User: The target is a pentapeptide repeat protein from Candidatus Collierbacteria.

Target sequence: MVFQTIKDKIFSSPELKGETFKEIKFQSCKFASEEIKFSSFSDCVIDTCDFTTVKMSSVNFENTVFSECKLSWINFSQAQIKNCKFIHCIMEGDTFEKNKLVSIDFSGSNLSSSVFINCDLSNADFTRCDLKRGVFDHSKLIQTILNEADISGTSFENCKVQKTALDIDGFISFGLSKGFVLSKD

Starting nanobody, numbered sequentially: QVQLVESGGGLVQAGGSLKVSCAASGRPVSRLNTAWFRQAPGKEREFVSGIEIDGSTDYADSVKGRFTISRDNTKNTVSLQMDSLKPEDTAVYYCAANEIEYDDDTYRQPEIYWGQGTQVTVSS

Structure prediction before any mutation:
Amino acid sequence: MVFQTIKDKIFSSPELKGETFKEIKFQSCKFASEEIKFSSFSDCVIDTCDFTTVKMSSVNFENTVFSECKLSWINFSQAQIKNCKFIHCIMEGDTFEKNKLVSIDFSGSNLSSSVFINCDLSNADFTRCDLKRGVFDHSKLIQTILNEADISGTSFENCKVQKTALDIDGFISFGLSKGFVLSKD
Amino acid sequence: QVQLVESGGGLVQAGGSLKVSCAASGRPVSRLNTAWFRQAPGKEREFVSGIEIDGSTDYADSVKGRFTISRDNTKNTVSLQMDSLKPEDTAVYYCAANEIEYDDDTYRQPEIYWGQGTQVTVSS
């Protein structure tokens, strides 16, 4: 794949409306606090970029990898996310509602206080994620991987759970969230 | 799945008015974020105006006070009233839409749908 590289650019909202970004590598760019509307990112690599508090309306991400990005306090409910990875990203306080996130890869990302309501997270990979105080309520978690994830204080109300992977610490955290305690022995 | 057809373009004198309309099929416009974009020859496509599901509107600085976006749920259309037209408003005007609300029984991945455009030409 041949990438055109955009490095160290500070984007403004007019540059992020009705745009089609295809096969671009964004390196150390800033989008923070801007507005992205009616735009698409396809076959992109987004590396070490700052999207903190970006407002998204009608945005598509397809076949795109976010690596070591700041993606906190973003509402993704009006974004389409297809075949994407969020690797070692800072994604604190994000909102996903009714998103289809099948087989999405969040490996190693900080998703603390993030909300996934009514999402399809089947086969999603949260390995080594920080998910403290998260919410997965009403989400489909079929074969979702939570190995080595910190789910302390995370809510799983009304989830569809089937073959959802937890390690030992994860099972303990889940039991504590339901009011169970570890007995002394 | 959503089809958009623009109409109402034409030739108009500077200072005149024109109304372009975007007819949607496949989904109610009440469930769509809708926007108008335009592209002049040799230029990049640019945002003109948008209307969100909740009715809130947005305008590019270059058209504020001159253009008005509106939605008609009965006709299933989104329209752009363009007043005080200038030669620099000459462009192909495109309707774009994105379905945000999903069925509770499905996890939909909404797409951005584009119309084929309608030509607006403003003569001096």

Model: All structures and effects of substitutions here are computed predictions, not measurements.

User: The first mutant pairs Y107W with I112N in CDR3. Y107 rests against target N118, C119 and D120, and I112 against target F38, S58 and N60. What is the expected binding relative to the start?

Model: Likely severely impaired. No reliable binding arrangement emerges, so contacts cannot explain the loss, and neither substitution can be singled out. The starting design remains the template, meaning the best design so far.

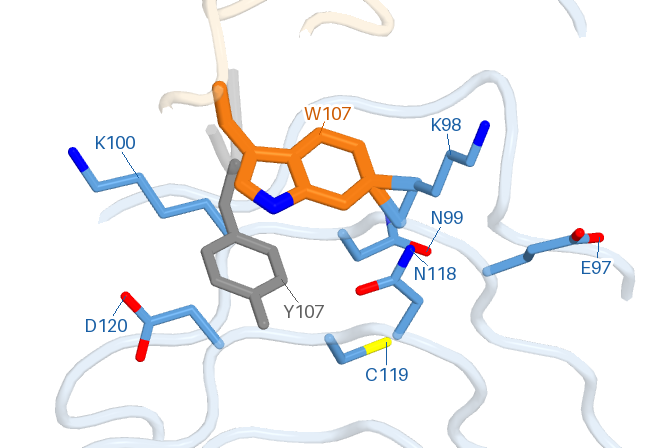
Y107W near target K98, N118, C119 and D120, with the old side chain gray, the new one orange and target residues blue. The close-ups each come from a single predicted structure, whose polar contacts are dashed; the text goes by what most predictions agree on, which may be fewer bonds.

User: Next come D58Y and D104P. In CDR2, D58 forms salt bridges with target K17 and K37, near the like-charged E35; D104 in CDR3 has no stable contact. Is binding diminished?

Model: Yes, predicted binding is greatly diminished, and the nanobody cannot be placed with confidence. Losing the salt bridges could be responsible, but so could a proline constraining CDR3. The template stays.

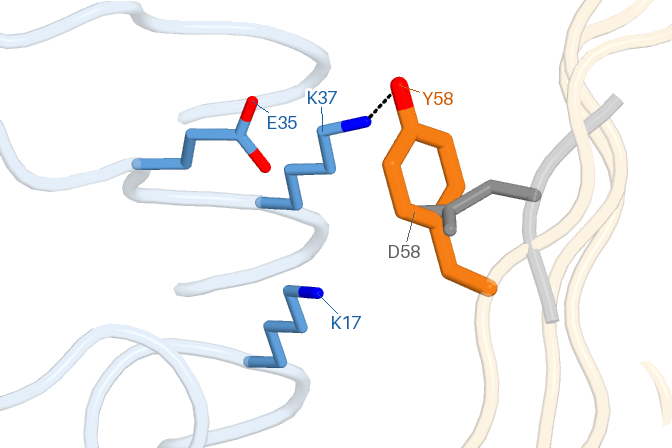
D58Y with target K17, E35 and K37.

User: T34 in CDR1 only grazes target F38. True or false: T34M changes binding very little.

Model: True, as modelled. Methionine also just grazes F38, which may explain the indifference, although binder R108 gains contact with target S77. T34M is not kept.

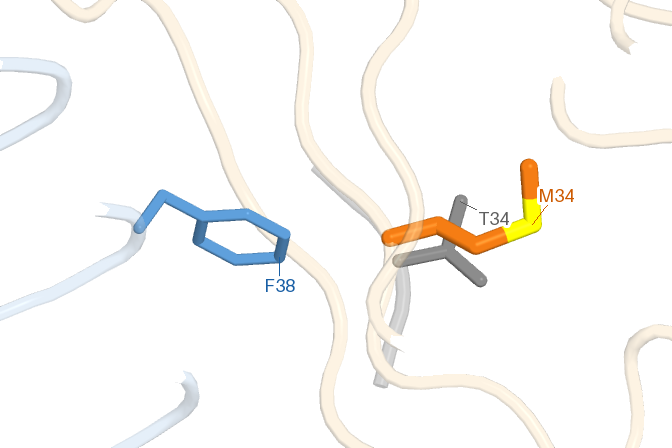
T34M beside target F38.

User: E99 in CDR3 makes no lasting target contact. Is the effect of E99D on affinity positive, negative or null?

Model: Positive, in the prediction. Aspartate makes no lasting contact either, so the contacts offer no explanation. A shorter side chain with the same charge might suit the loop's shape. E99D enters the template.

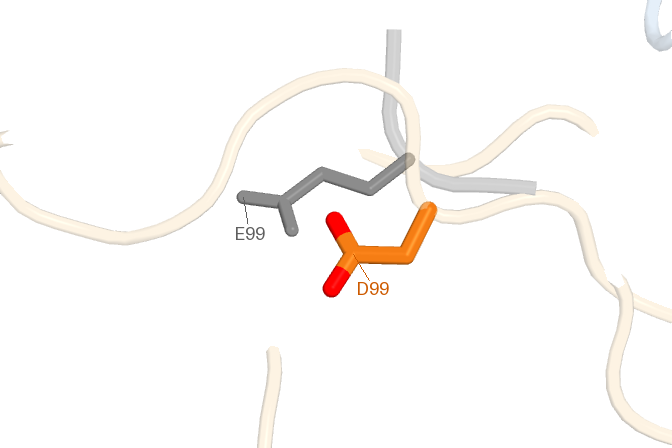
E99D, with no target residue near enough to show.

User: T34V returns to the threonine at the edge of target F38. How should binding compare with the new template?

Model: Likely comparable. Valine hardly reaches F38 either. With methionine also tolerated, threonine's hydroxyl appears unimportant. The template keeps T34.

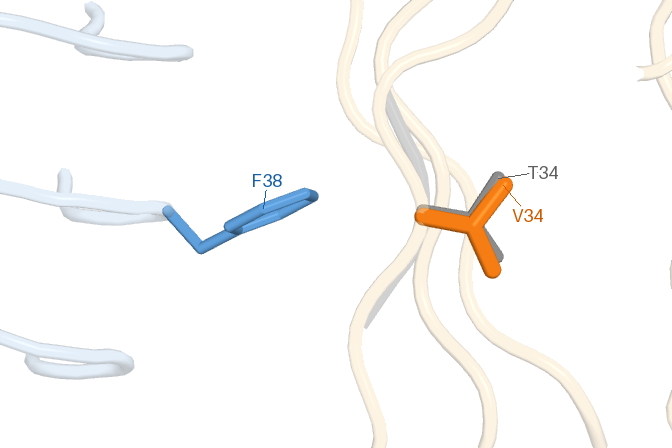
T34V beside target F38.

User: A35 in CDR1 sits against target F38. Is binding diminished in the A35E mutant?

Model: Yes, it is predicted to fall sharply. Glutamate touches target K37 and F38 and forms a salt bridge with K37. However, binder N33 loses its hydrogen bonds to target S57 and Q78, and binder E52 loses its bond to S57. The larger, charged side chain probably disturbs its neighbors at a cost the salt bridge cannot repay. A35 stays.

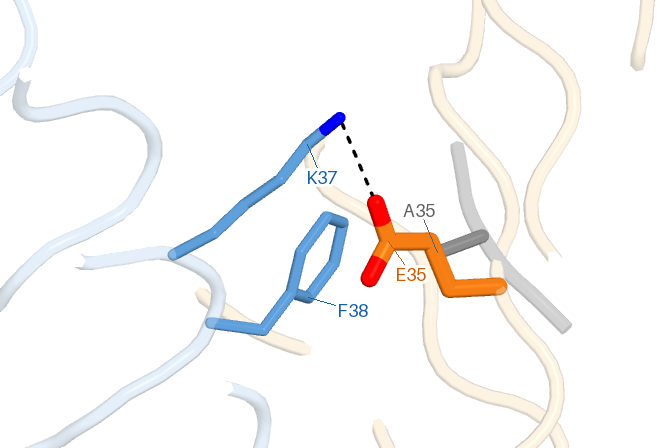
A35E with target K37 and F38.

User: Now N98A and P110I, both in CDR3. N98 contacts target F38 and S58, hydrogen-bonding to S58; P110 lies against target Q80 and bonds to it through its backbone. True or false: the pair changes binding very little.

Model: False; computed binding improves. A98 retains both contacts without the hydrogen bond. I110 spreads over target S58, Q78, A79 and Q80, with backbone hydrogen bonds to N60 and Q80, while binder D103 gains a salt bridge to target K100. Unlike proline, isoleucine has a backbone NH, which might help, but neither substitution is tested alone. Both join the template.

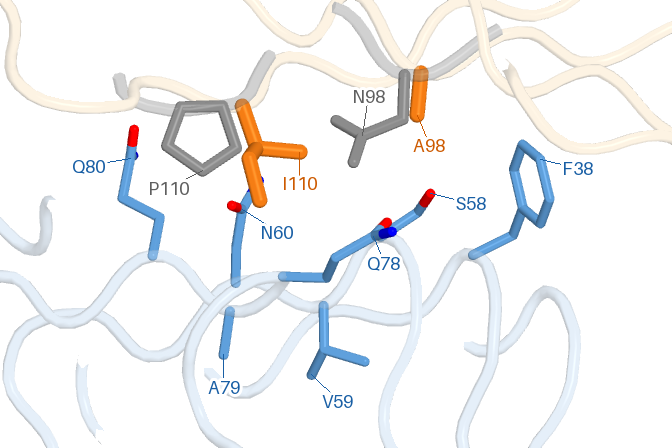
P110I and N98A with target F38, S58, N60 and Q78 to Q80.

User: A97 in CDR3 has only a glancing contact with target F38. Is the effect of A97R on affinity positive, negative or null?

Model: Essentially null, as predicted. Arginine's contact is just as slight, suggesting that the side chain points away from the interface. Elsewhere, binder N33 meets target F38, binder R108 nears the like-charged target K98, and binder I110 loses its packing against target Q80. The template is unchanged.

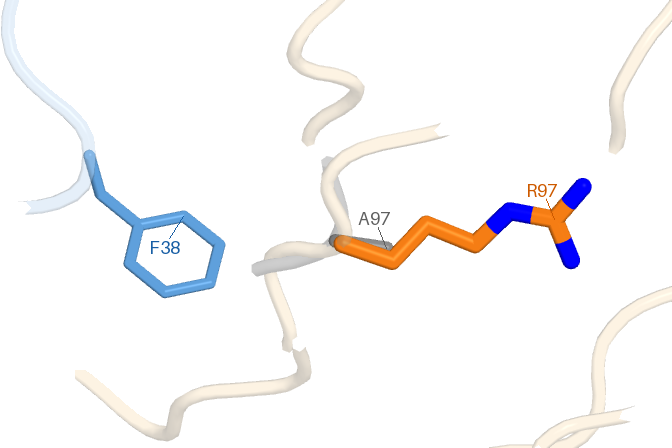
A97R beside target F38.

User: D58Y now comes alone, replacing the aspartate that pairs with target K17 and K37. What is the expected binding relative to the template?

Model: Likely much impaired. Tyrosine leans on K37, but both salt bridges are gone. Pairing with these lysines appears to outweigh any repulsion from target E35, and its loss could also account for the earlier double mutant's result. D58 stays.

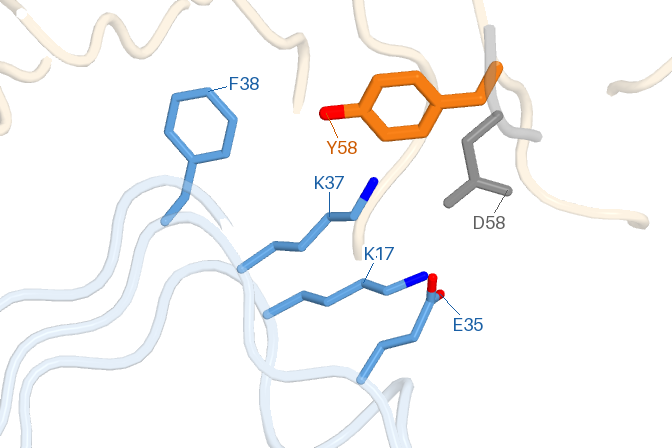
D58Y with target K17, E35, K37 and F38.

User: A35M replaces the alanine lying against target F38. Is binding diminished?

Model: Yes, modelled binding is diminished. Methionine reaches target K37 and F38, and binder N33 gains contact with F38, but the binder's framework F37 loses its contact with that ring. Since both methionine and glutamate do harm, limited room is the likely problem. The template retains alanine.

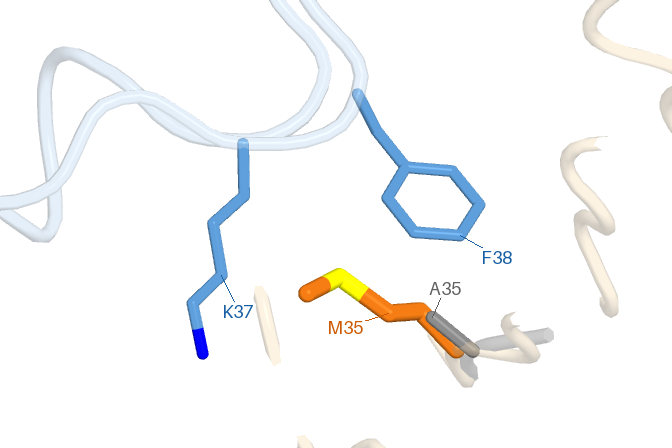
A35M with target K37 and F38.

User: Binder Y107 now covers target K98, N99, K100, N118, C119, D120 and K140. True or false: Y107T changes binding very little.

Model: True, by prediction. Threonine holds on to only K98, N99 and K100, so the ring's wider reach seems dispensable in this template. Y107 is nevertheless retained.

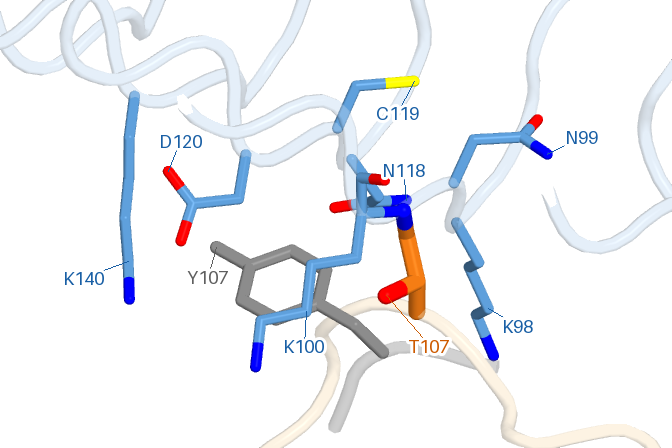
Y107T with target K98 to K100, N118 to D120 and K140.

User: Binder I112 currently touches target F38 and S39. Is the effect of I112V on affinity positive, negative or null?

Model: The expected effect is about null. Valine only skims target F38 and N60, so close packing here may not be essential, at least with a hydrophobic replacement. The template keeps I112.

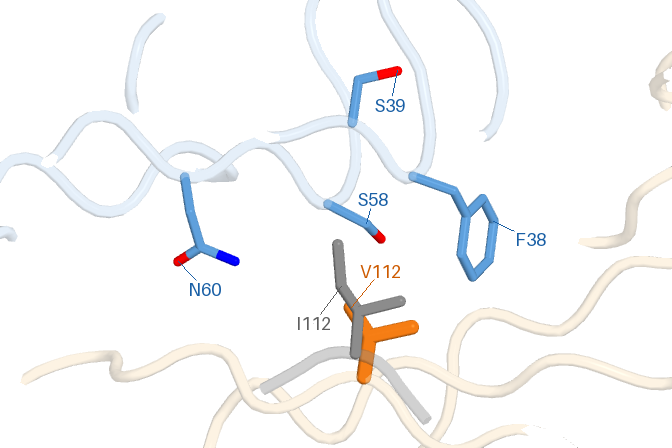
I112V with target F38, S39, S58 and N60.

User: Consider A98S with I110P. A98 touches target F38 and S58; I110 lies across target S58 and Q78 to Q80, its backbone bonding to N60 and Q80. How should binding compare with the template?

Model: Likely comparable. Serine keeps alanine's contacts and hydrogen-bonds to target S58. Proline touches target A79 and Q80 without the backbone bonds. Binder N33 gains contact with target F38, and binder D103 loses its salt bridge to target K100. The changes may offset each other, or the earlier gain may owe more to replacing N98 than to adding isoleucine. Neither substitution is adopted.

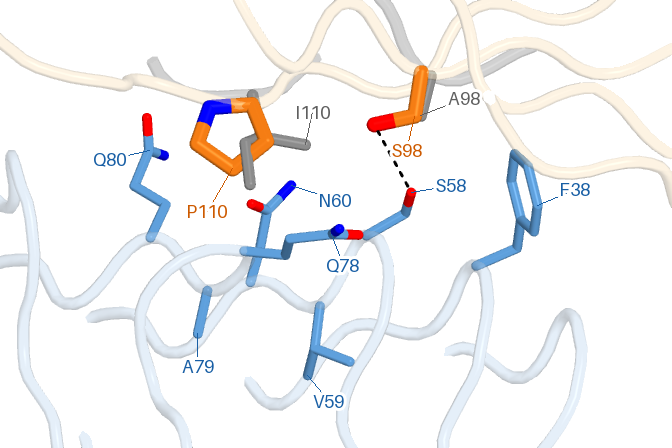
I110P and A98S with target F38, S58, N60 and Q78 to Q80.

User: Y102 in CDR3 rests on target K98. Is binding diminished in the Y102D mutant?

Model: No; it is predicted to be enhanced. Aspartate has no persistent target contact, and binder D103 loses its salt bridge to target K100, so these changes do not explain the gain. Extra negative charge might suit this lysine-bearing patch, or the loop might settle differently. Y102D joins the template.

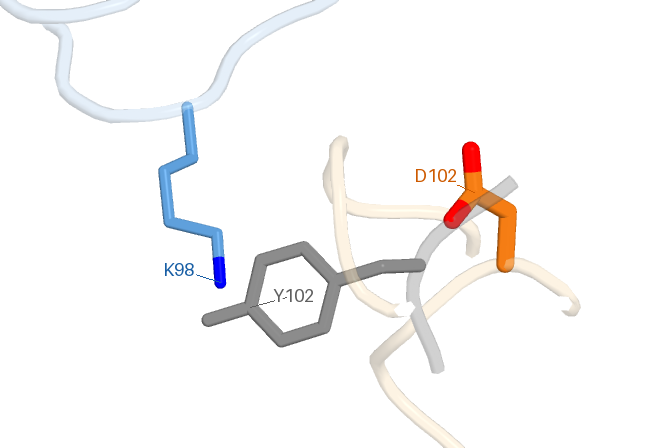
Y102D beside target K98.

User: In this template, Y107 contacts target K98, K100, C119 and D120. True or false: Y107G changes binding very little.

Model: False; computed binding deteriorates. Glycine scarcely reaches K98 and K100. Given threonine's tolerance in the previous template, the position probably needs some side chain, either for packing or to restrain the loop. Y107 stays.

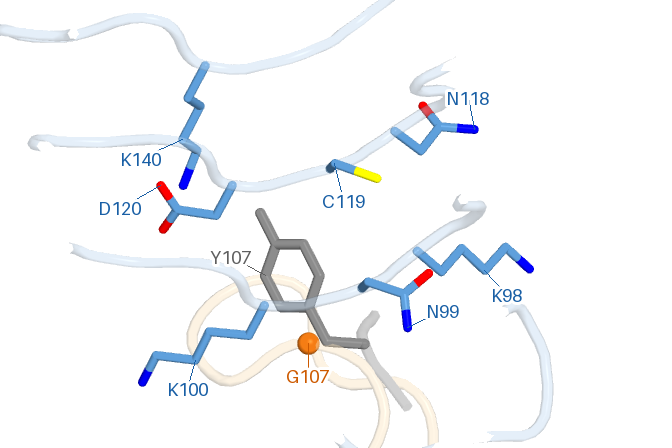
Y107G with target K98, K100, C119 and D120.

User: Which design is best overall?

Model: The one carrying E99D, N98A, Y102D and P110I, all in CDR3. It has a confidently modelled interface and is predicted to bind far better than the start.

Its sequence: QVQLVESGGGLVQAGGSLKVSCAASGRPVSRLNTAWFRQAPGKEREFVSGIEIDGSTDYADSVKGRFTISRDNTKNTVSLQMDSLKPEDTAVYYCAAADIEDDDDTYRQIEIYWGQGTQVTVSS

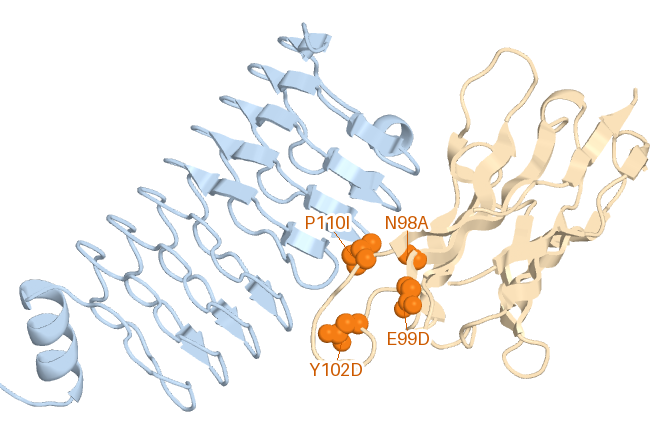
The final complex, with the target pale blue, the binder pale orange and side chains that differ from the start as orange spheres.

User: What does this target want from a binder?

Model: The predictions favor a close, nonpolar fit around target F38, supplied by binder A35, F37, A96, A98 and I112. Position 35 does best small, while 112 tolerates valine. They also favor acidic D58 facing target K17 and K37. Binder N33 and E52 add hydrogen bonds around target S57, S58 and Q78, though neither is tested by substitution.

In CDR3, the predictions favor a small residue at 98, either alanine with I110 or serine with P110, and aspartates at 99 and 102, whose benefit seems indirect. Position 107 accepts tyrosine or threonine against target K98 and K100. The changes to avoid are bulk at 35, tyrosine in place of the charge at 58, glycine at 107, and Y107W combined with I112N.